# A minibinder for rubrerythrin, side chain by side chain

Our target is rubrerythrin, with this sequence: MSTLINLCKAFAGESQARNRYLIYSKAAAKEGLDVIAKLFVETADQEGTHARLLFEMIQSLKKEGQETPKIEAEVPIDFGDTATNLMAAIAGETYEHTIMYPEFAKVAKEEGHTLIATKLNLITRAEENHHARYQKILDELKANNLYKKDSKVFWVCRECGFIFEGTQAPKNCPLCGMPGDYFRIKVDI

We start from this minibinder: DREWTFEDVERAARTRSRDEIEEFVDWAEDRGDYLLLFEALSRLDGEDLEYFVAVVDEFFAERRARQ

In silico complex, binder last:
């Protein structure tokens, strides 16, 4: 099996995932789930980095006059509310770090591409972290814990900027009246 | 809370400091952010790269054995 073809498959997969996560982010934001929207954007940026690294690895293997590779690829098309989108993201990440990348790294090593195999194993570790982060936040969403914390934090109303300190967002903004899902945790920068 | 730079990683590889490289990889692992690690793989070369790769591979092999 050709490592070049496997890298092309991974490149296409990472590129698709980046775009899906940006789409999921917009859906999460519309649902008032800014914590999850932010996670999708951050993860999408990391998928873009993975795609770039894969494309660089492709350059290191392609030969002069290399014909354009052709690959067969599945295109995940599920889309719905944020819980649905998180489950779709988790399924993709699970496939990537338990099946696809480990197999591609094994093939690269067998073909004598040791540095590529190391890079693919590192991408595998990154995808394990993506899976863990998505799973954790899905669990918090299902348990209604996104807007409740174990200790006091600062919340900011997205509509008017009112700042509230507490273990959970207020049910309504005391200043502008918007529902509590208009609140997000204040990020210090 | 150490902030790592590429220069820190390059020095660790150049001086063959296994402990510093493992500390760096552990730092990247804890954050779930591998950007600098991938940058190091792209920018290191020669024997420094070979040493760095060997340490990283051994680090993850040891972590896999403990799971």

Every structure and every effect on binding here is a computer prediction, and none has been measured.

## The hydrophobic center and its edges

We begin with E29→L/L35→R/L41→F, and the predicted effect on binding is unfavorable. In the starting design, our baseline, binder E29 forms a salt bridge with target R125, L35 grazes target T49 and R52, and L41 rests against target L115, K119 and L122. The variant has no reliable docked position. It removes an acid, puts a positive charge near an arginine and adds bulk, and any of these could be responsible.

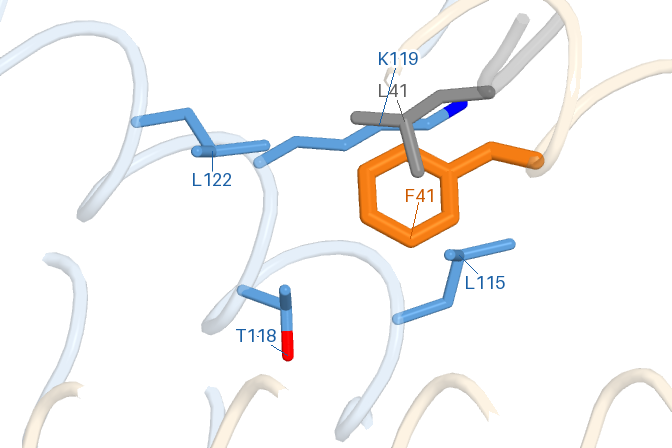
L41→F beside target L115, T118, K119 and L122, with the old side chain in gray, the new one in orange and target residues in blue. Dashes in these pictures mark polar contacts in a single prediction; the discussion ignores those that don't recur across predictions.

In this binder, S42→N/V53→E is predicted to reduce binding. S42, on binder helix 3, has no lasting contact to lose, but V53, on helix 4, sits against target T118. The variant cannot be placed with confidence, perhaps because a carboxylate is costly to bury where a valine fits.

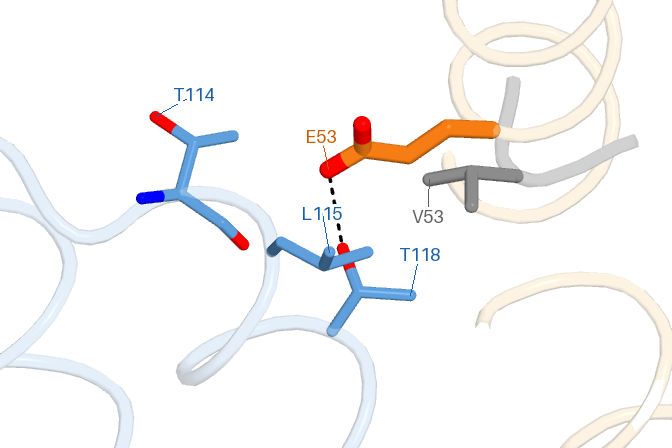
V53→E with target T114, L115 and T118.

After F38→M/V53→E, we expect a loss in affinity relative to the baseline. Binder F38 lies on a hydrophobic patch made of target L53, L122 and I123, and methionine trades its rigid ring for a flexible chain. Again the docking is uncertain. The glutamate shared with the previous variant is a natural suspect, though we have not seen it alone.

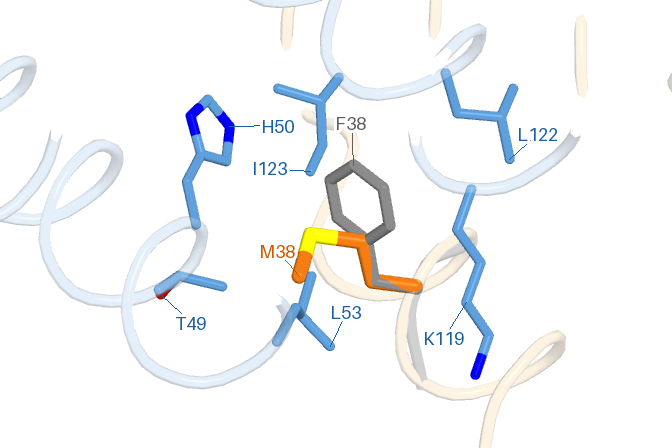
F38→M, overlaid on the earlier design's pose, with target T49, H50, L53, K119, L122 and I123.

Evaluating V56→T/F60→M suggests poorer binding to the target. On binder helix 4, V56 only brushes target L122, while F60 covers L122 and R125. No clear binding arrangement emerges. Threonine adds polarity and methionine adds flexibility, and either might loosen this face of the helix.

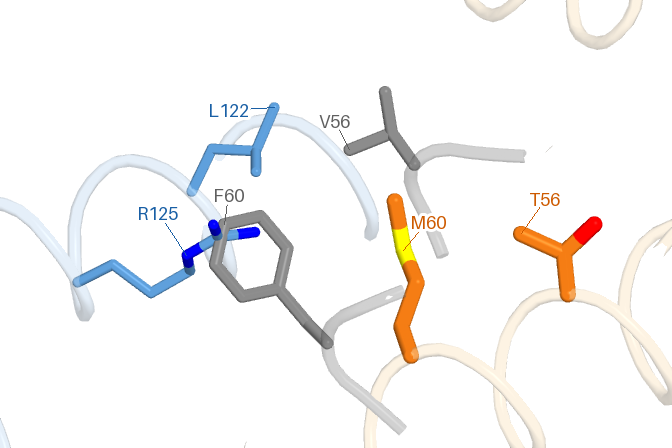
V56→T/F60→M with target L122 and R125.

For E29→W/S42→M, the computed effect on binding is unfavorable. Tryptophan cannot keep the salt bridge to target R125, and methionine puts a larger, greasy side chain where serine had no regular partner. With no dependable model of the complex, we can say only that extra hydrophobic bulk at these sites does not appear to help.

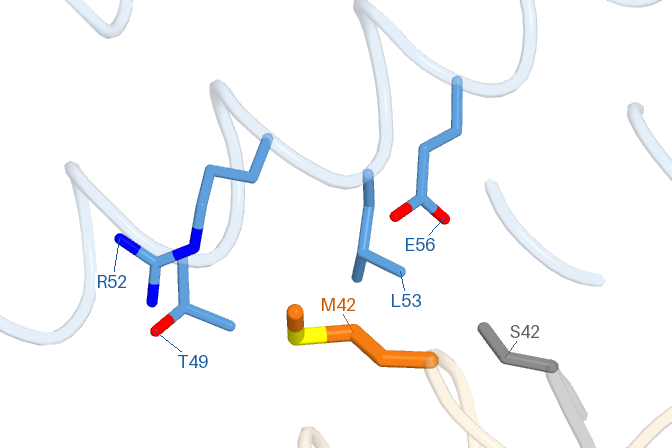
S42→M with target T49, R52, L53 and E56.

## Helix 3 and position 29

Next comes E20→A/L37→I/F38→H, which is predicted to boost binding. Binder position 20 has no consistent target contact before or after, and I37 keeps the leucine's contact with target L122. H38 still meets target L53 and L122 but exchanges I123 for K119, while binder L35 settles onto target T49. A smaller, more polar ring may suit the border between leucines and a lysine, although the credit belongs to the set. All three changes enter the baseline.

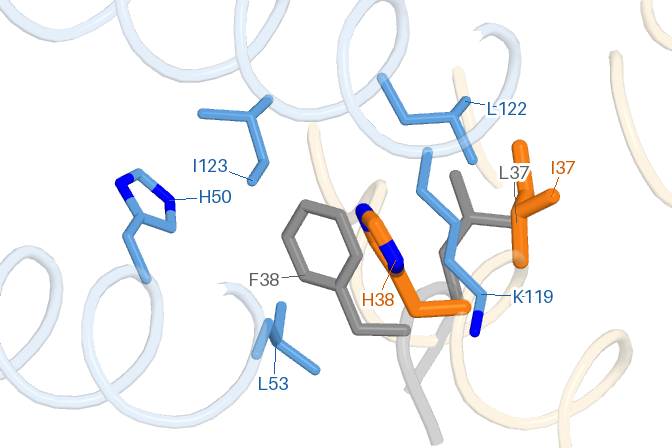
L37→I/F38→H with target H50, L53, K119, L122 and I123.

After E29→D, the binder is expected to gain affinity over the baseline. This change on helix 2 keeps the charge and shortens the side chain by one carbon. Yet the salt bridge to target R125 drops out of this model, and nothing steady replaces it, so the contacts do not explain the gain. We carry D29 forward.

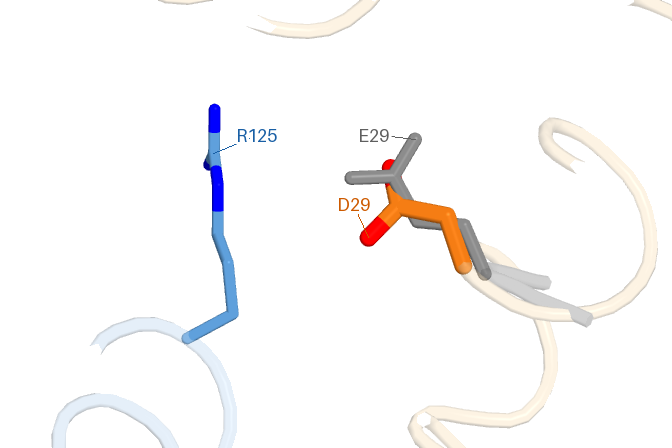
E29→D with target R125.

Modelling L41→I/S42→D points to better binding. Binder I41 touches target L115 and K119, as the leucine does in the baseline. D42 gives a previously idle position a salt bridge with K119, plausibly worth the cost of lying near target E56, another acid. Elsewhere, binder Y34 gains a hydrogen bond to target N129, and V53 packs against target L115 and T118. We cannot separate the two changes, and both join the baseline.

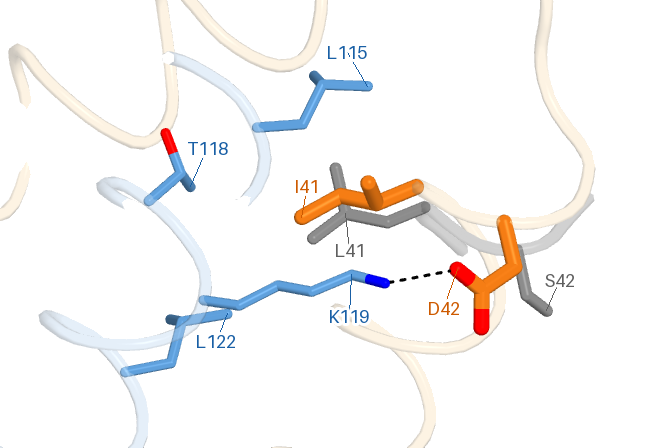
L41→I/S42→D with target L115, T118, K119 and L122.

## Around target R125

The predicted effect of D29→L/F60→M is strongly unfavorable. Notice that in our current baseline, binder D29 does lie against target R125 and form a salt bridge with it. F60 contacts the same arginine, along with target L122. The variant has no trustworthy pose, and disturbing both of these partners of R125 at once is a possible reason.

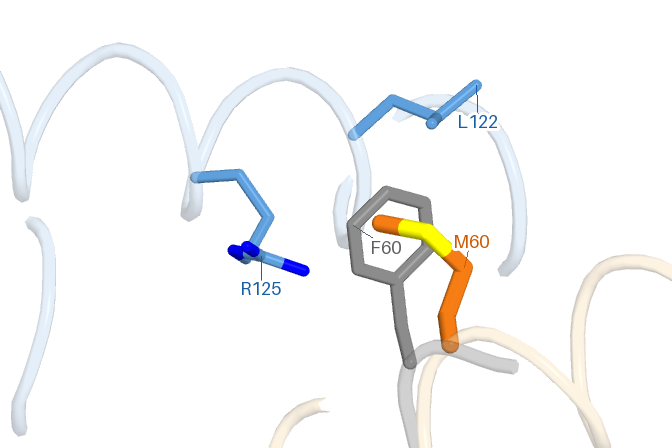
F60→M with target L122 and R125.

In this binder, Y34→F/D57→Q/F60→Y is predicted to reduce binding sharply. Binder Y34 spreads over target L122, R125 and A126, and phenylalanine lacks the hydroxyl for its hydrogen bond to N129. Binder D57 packs against and hydrogen-bonds to target T118, a geometry that the longer, neutral glutamine may not reproduce. Position 60 meanwhile gains a hydroxyl near target L122. The complex becomes too uncertain for us to assign blame.

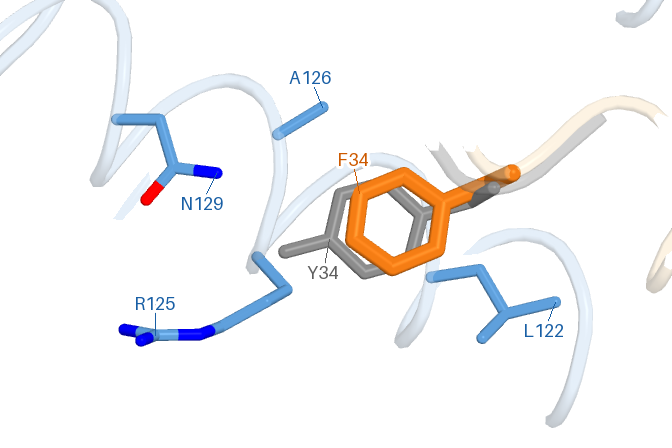
Y34→F, overlaid on the earlier design's pose, with target L122, R125, A126 and N129.

After D29→E/H38→M, we expect a large loss in affinity relative to the baseline. At the changed sites, little seems to happen: E29 still pairs with target R125, though without the aspartate's packing, and M38 meets the same target L53, K119 and L122 as histidine. But binder Y34 loses its hydrogen bond to target N129, and I41 loses target K119. The changes may shift how helix 3 sits. The result agrees with the earlier preference for aspartate, without telling us methionine's share.

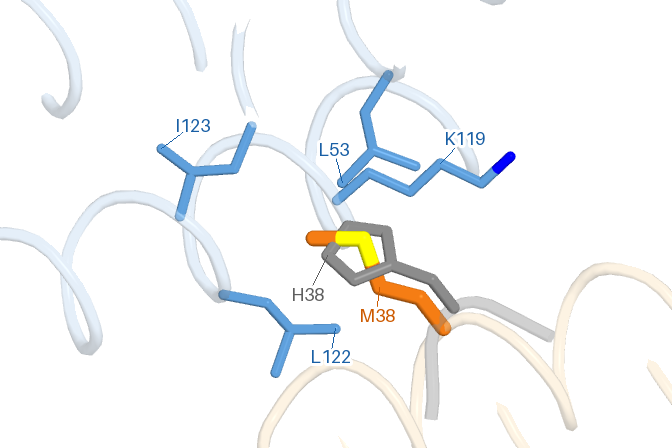
H38→M with target L53, K119, L122 and I123.

Evaluating D29→P/D57→N suggests much poorer binding. Proline removes the charge facing target R125 and tends to distort a helix. Asparagine keeps the size of binder D57 but neutralizes the group that hydrogen-bonds to target T118. Either could account for the lack of a well-defined docking.

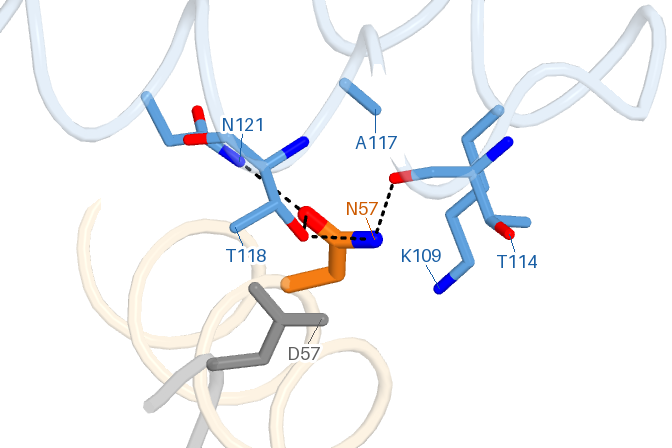
D57→N with target K109, T114, A117, T118 and N121.

For Y34→A, the computed effect is strongly unfavorable, and here we have a single change to interpret. Alanine still touches target R125, but the contacts with L122 and A126 vanish, as does the hydrogen bond to N129. Farther away, binder I41 loses target K119 and V53 loses target L115, and a new contact between binder L35 and target H50 does not compensate. The tyrosine appears to steady the interface well beyond its own neighborhood.

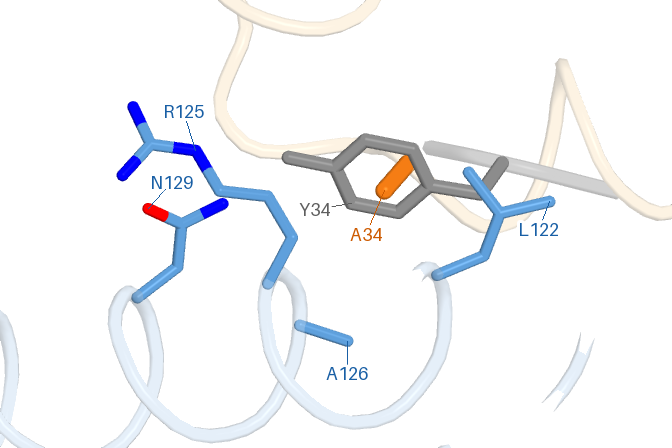
Y34→A with target L122, R125, A126 and N129.

## Helix 4 and the C-terminal end

Now take V25→L/F60→L, which is predicted to boost binding. Binder position 25 has no lasting target contact with either residue. L60 keeps target L122 and R125 and adds N121. More of helix 4 then engages: V56 meets target T118, R63 lies against target R125, and R64 hydrogen-bonds to the backbone of target H97. A compact leucine may let the helix sit closer, though L25 could contribute from within the binder. This variant becomes the baseline.

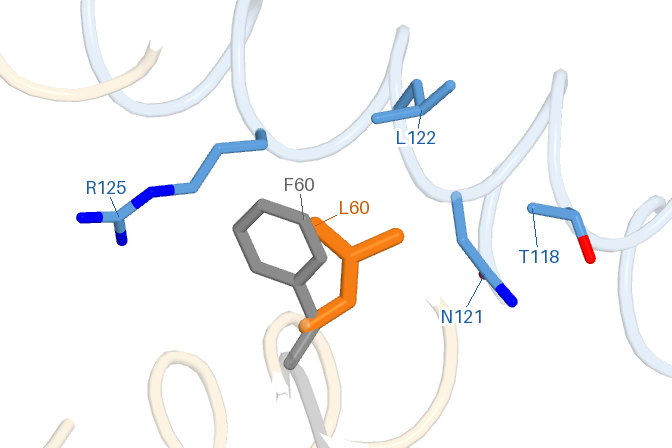
F60→L with target T118, N121, L122 and R125.

After V53→Q, the binder is expected to lose a great deal of affinity relative to the baseline. Valine fits against target L115 and T118, whereas with glutamine we get no convincing complex. Recall the two variants with glutamate here. Glutamine is uncharged and changed alone, so length or polarity seems enough to cause trouble at this site.

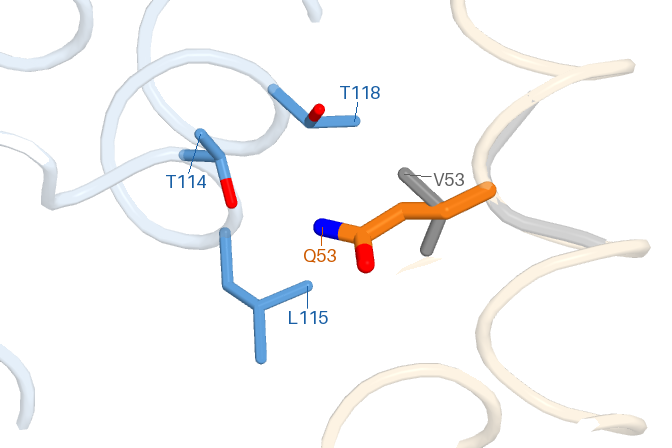
V53→Q, overlaid on the earlier design's pose, with target T114, L115 and T118.

Modelling L60→E/Q67→L points to much poorer binding. You might expect an acid to pair with target R125, but E60 only skims target N121 and gives up the leucine's packing. In the binder's terminal loop, L67 loses the glutamine's hydrogen bond to target E128, and binder R64 also lets go of the target H97 backbone. Together, the changes seem to loosen this whole end of the binder.

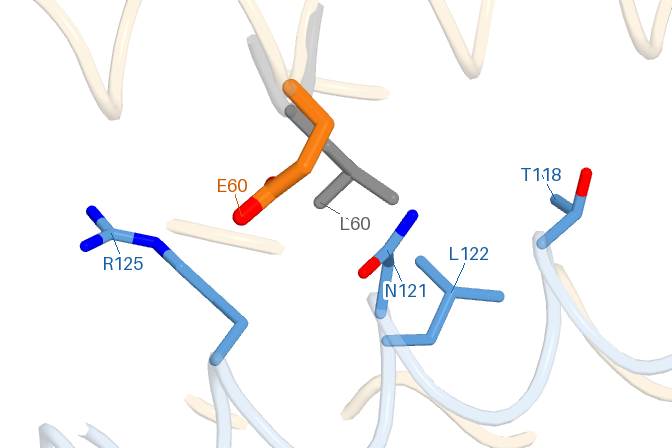
L60→E with target T118, N121, L122 and R125.

## The interface as a whole

The best design overall is the variant that introduces V25→L/F60→L, and it also carries E20→A/E29→D/L37→I/F38→H/L41→I/S42→D. It is predicted to bind far better than the starting design, with a confidently modelled interface.

Its sequence is: DREWTFEDVERAARTRSRDAIEEFLDWADDRGDYLLIHEAIDRLDGEDLEYFVAVVDEFLAERRARQ

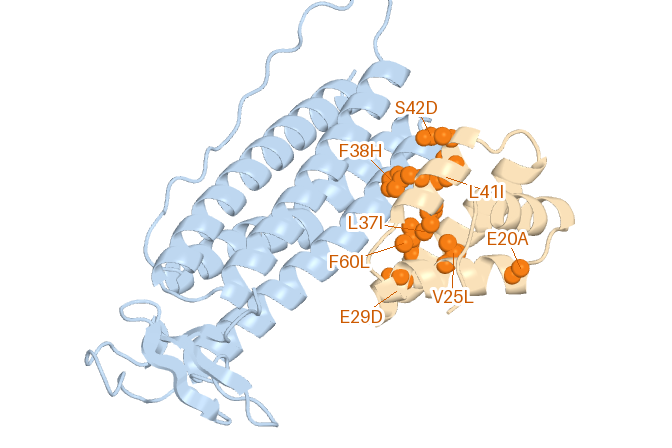
The whole final complex, with the target in pale blue, the binder in pale orange and side chains that differ from the start as orange spheres.

So what does this target want? The predictions favor compact hydrophobic side chains along the target helix bearing L115, T118 and L122, supplied by binder I37, I41, L49, V53, V56 and L60. They favor tyrosine at binder position 34, with a ring to cover target R125 and A126 and a hydroxyl to reach N129. The best design also has histidine at 38, against target L53, K119 and L122, although that choice is never tested alone.

Around this center, the predictions favor short acids on the binder: D29 for target R125, D42 for target K119, and D57 for the hydrogen bond to target T118. At the far end, binder R64 and Q67 hold target E128, and R64 also reaches the H97 backbone and P102.

They argue against long polar side chains at binder position 53 and against stripping the ring from 34. With less certainty, since these changes come in combinations, they also discourage removing the acid at 29 or 57, placing methionine at 38, and using methionine, tyrosine or glutamate at 60.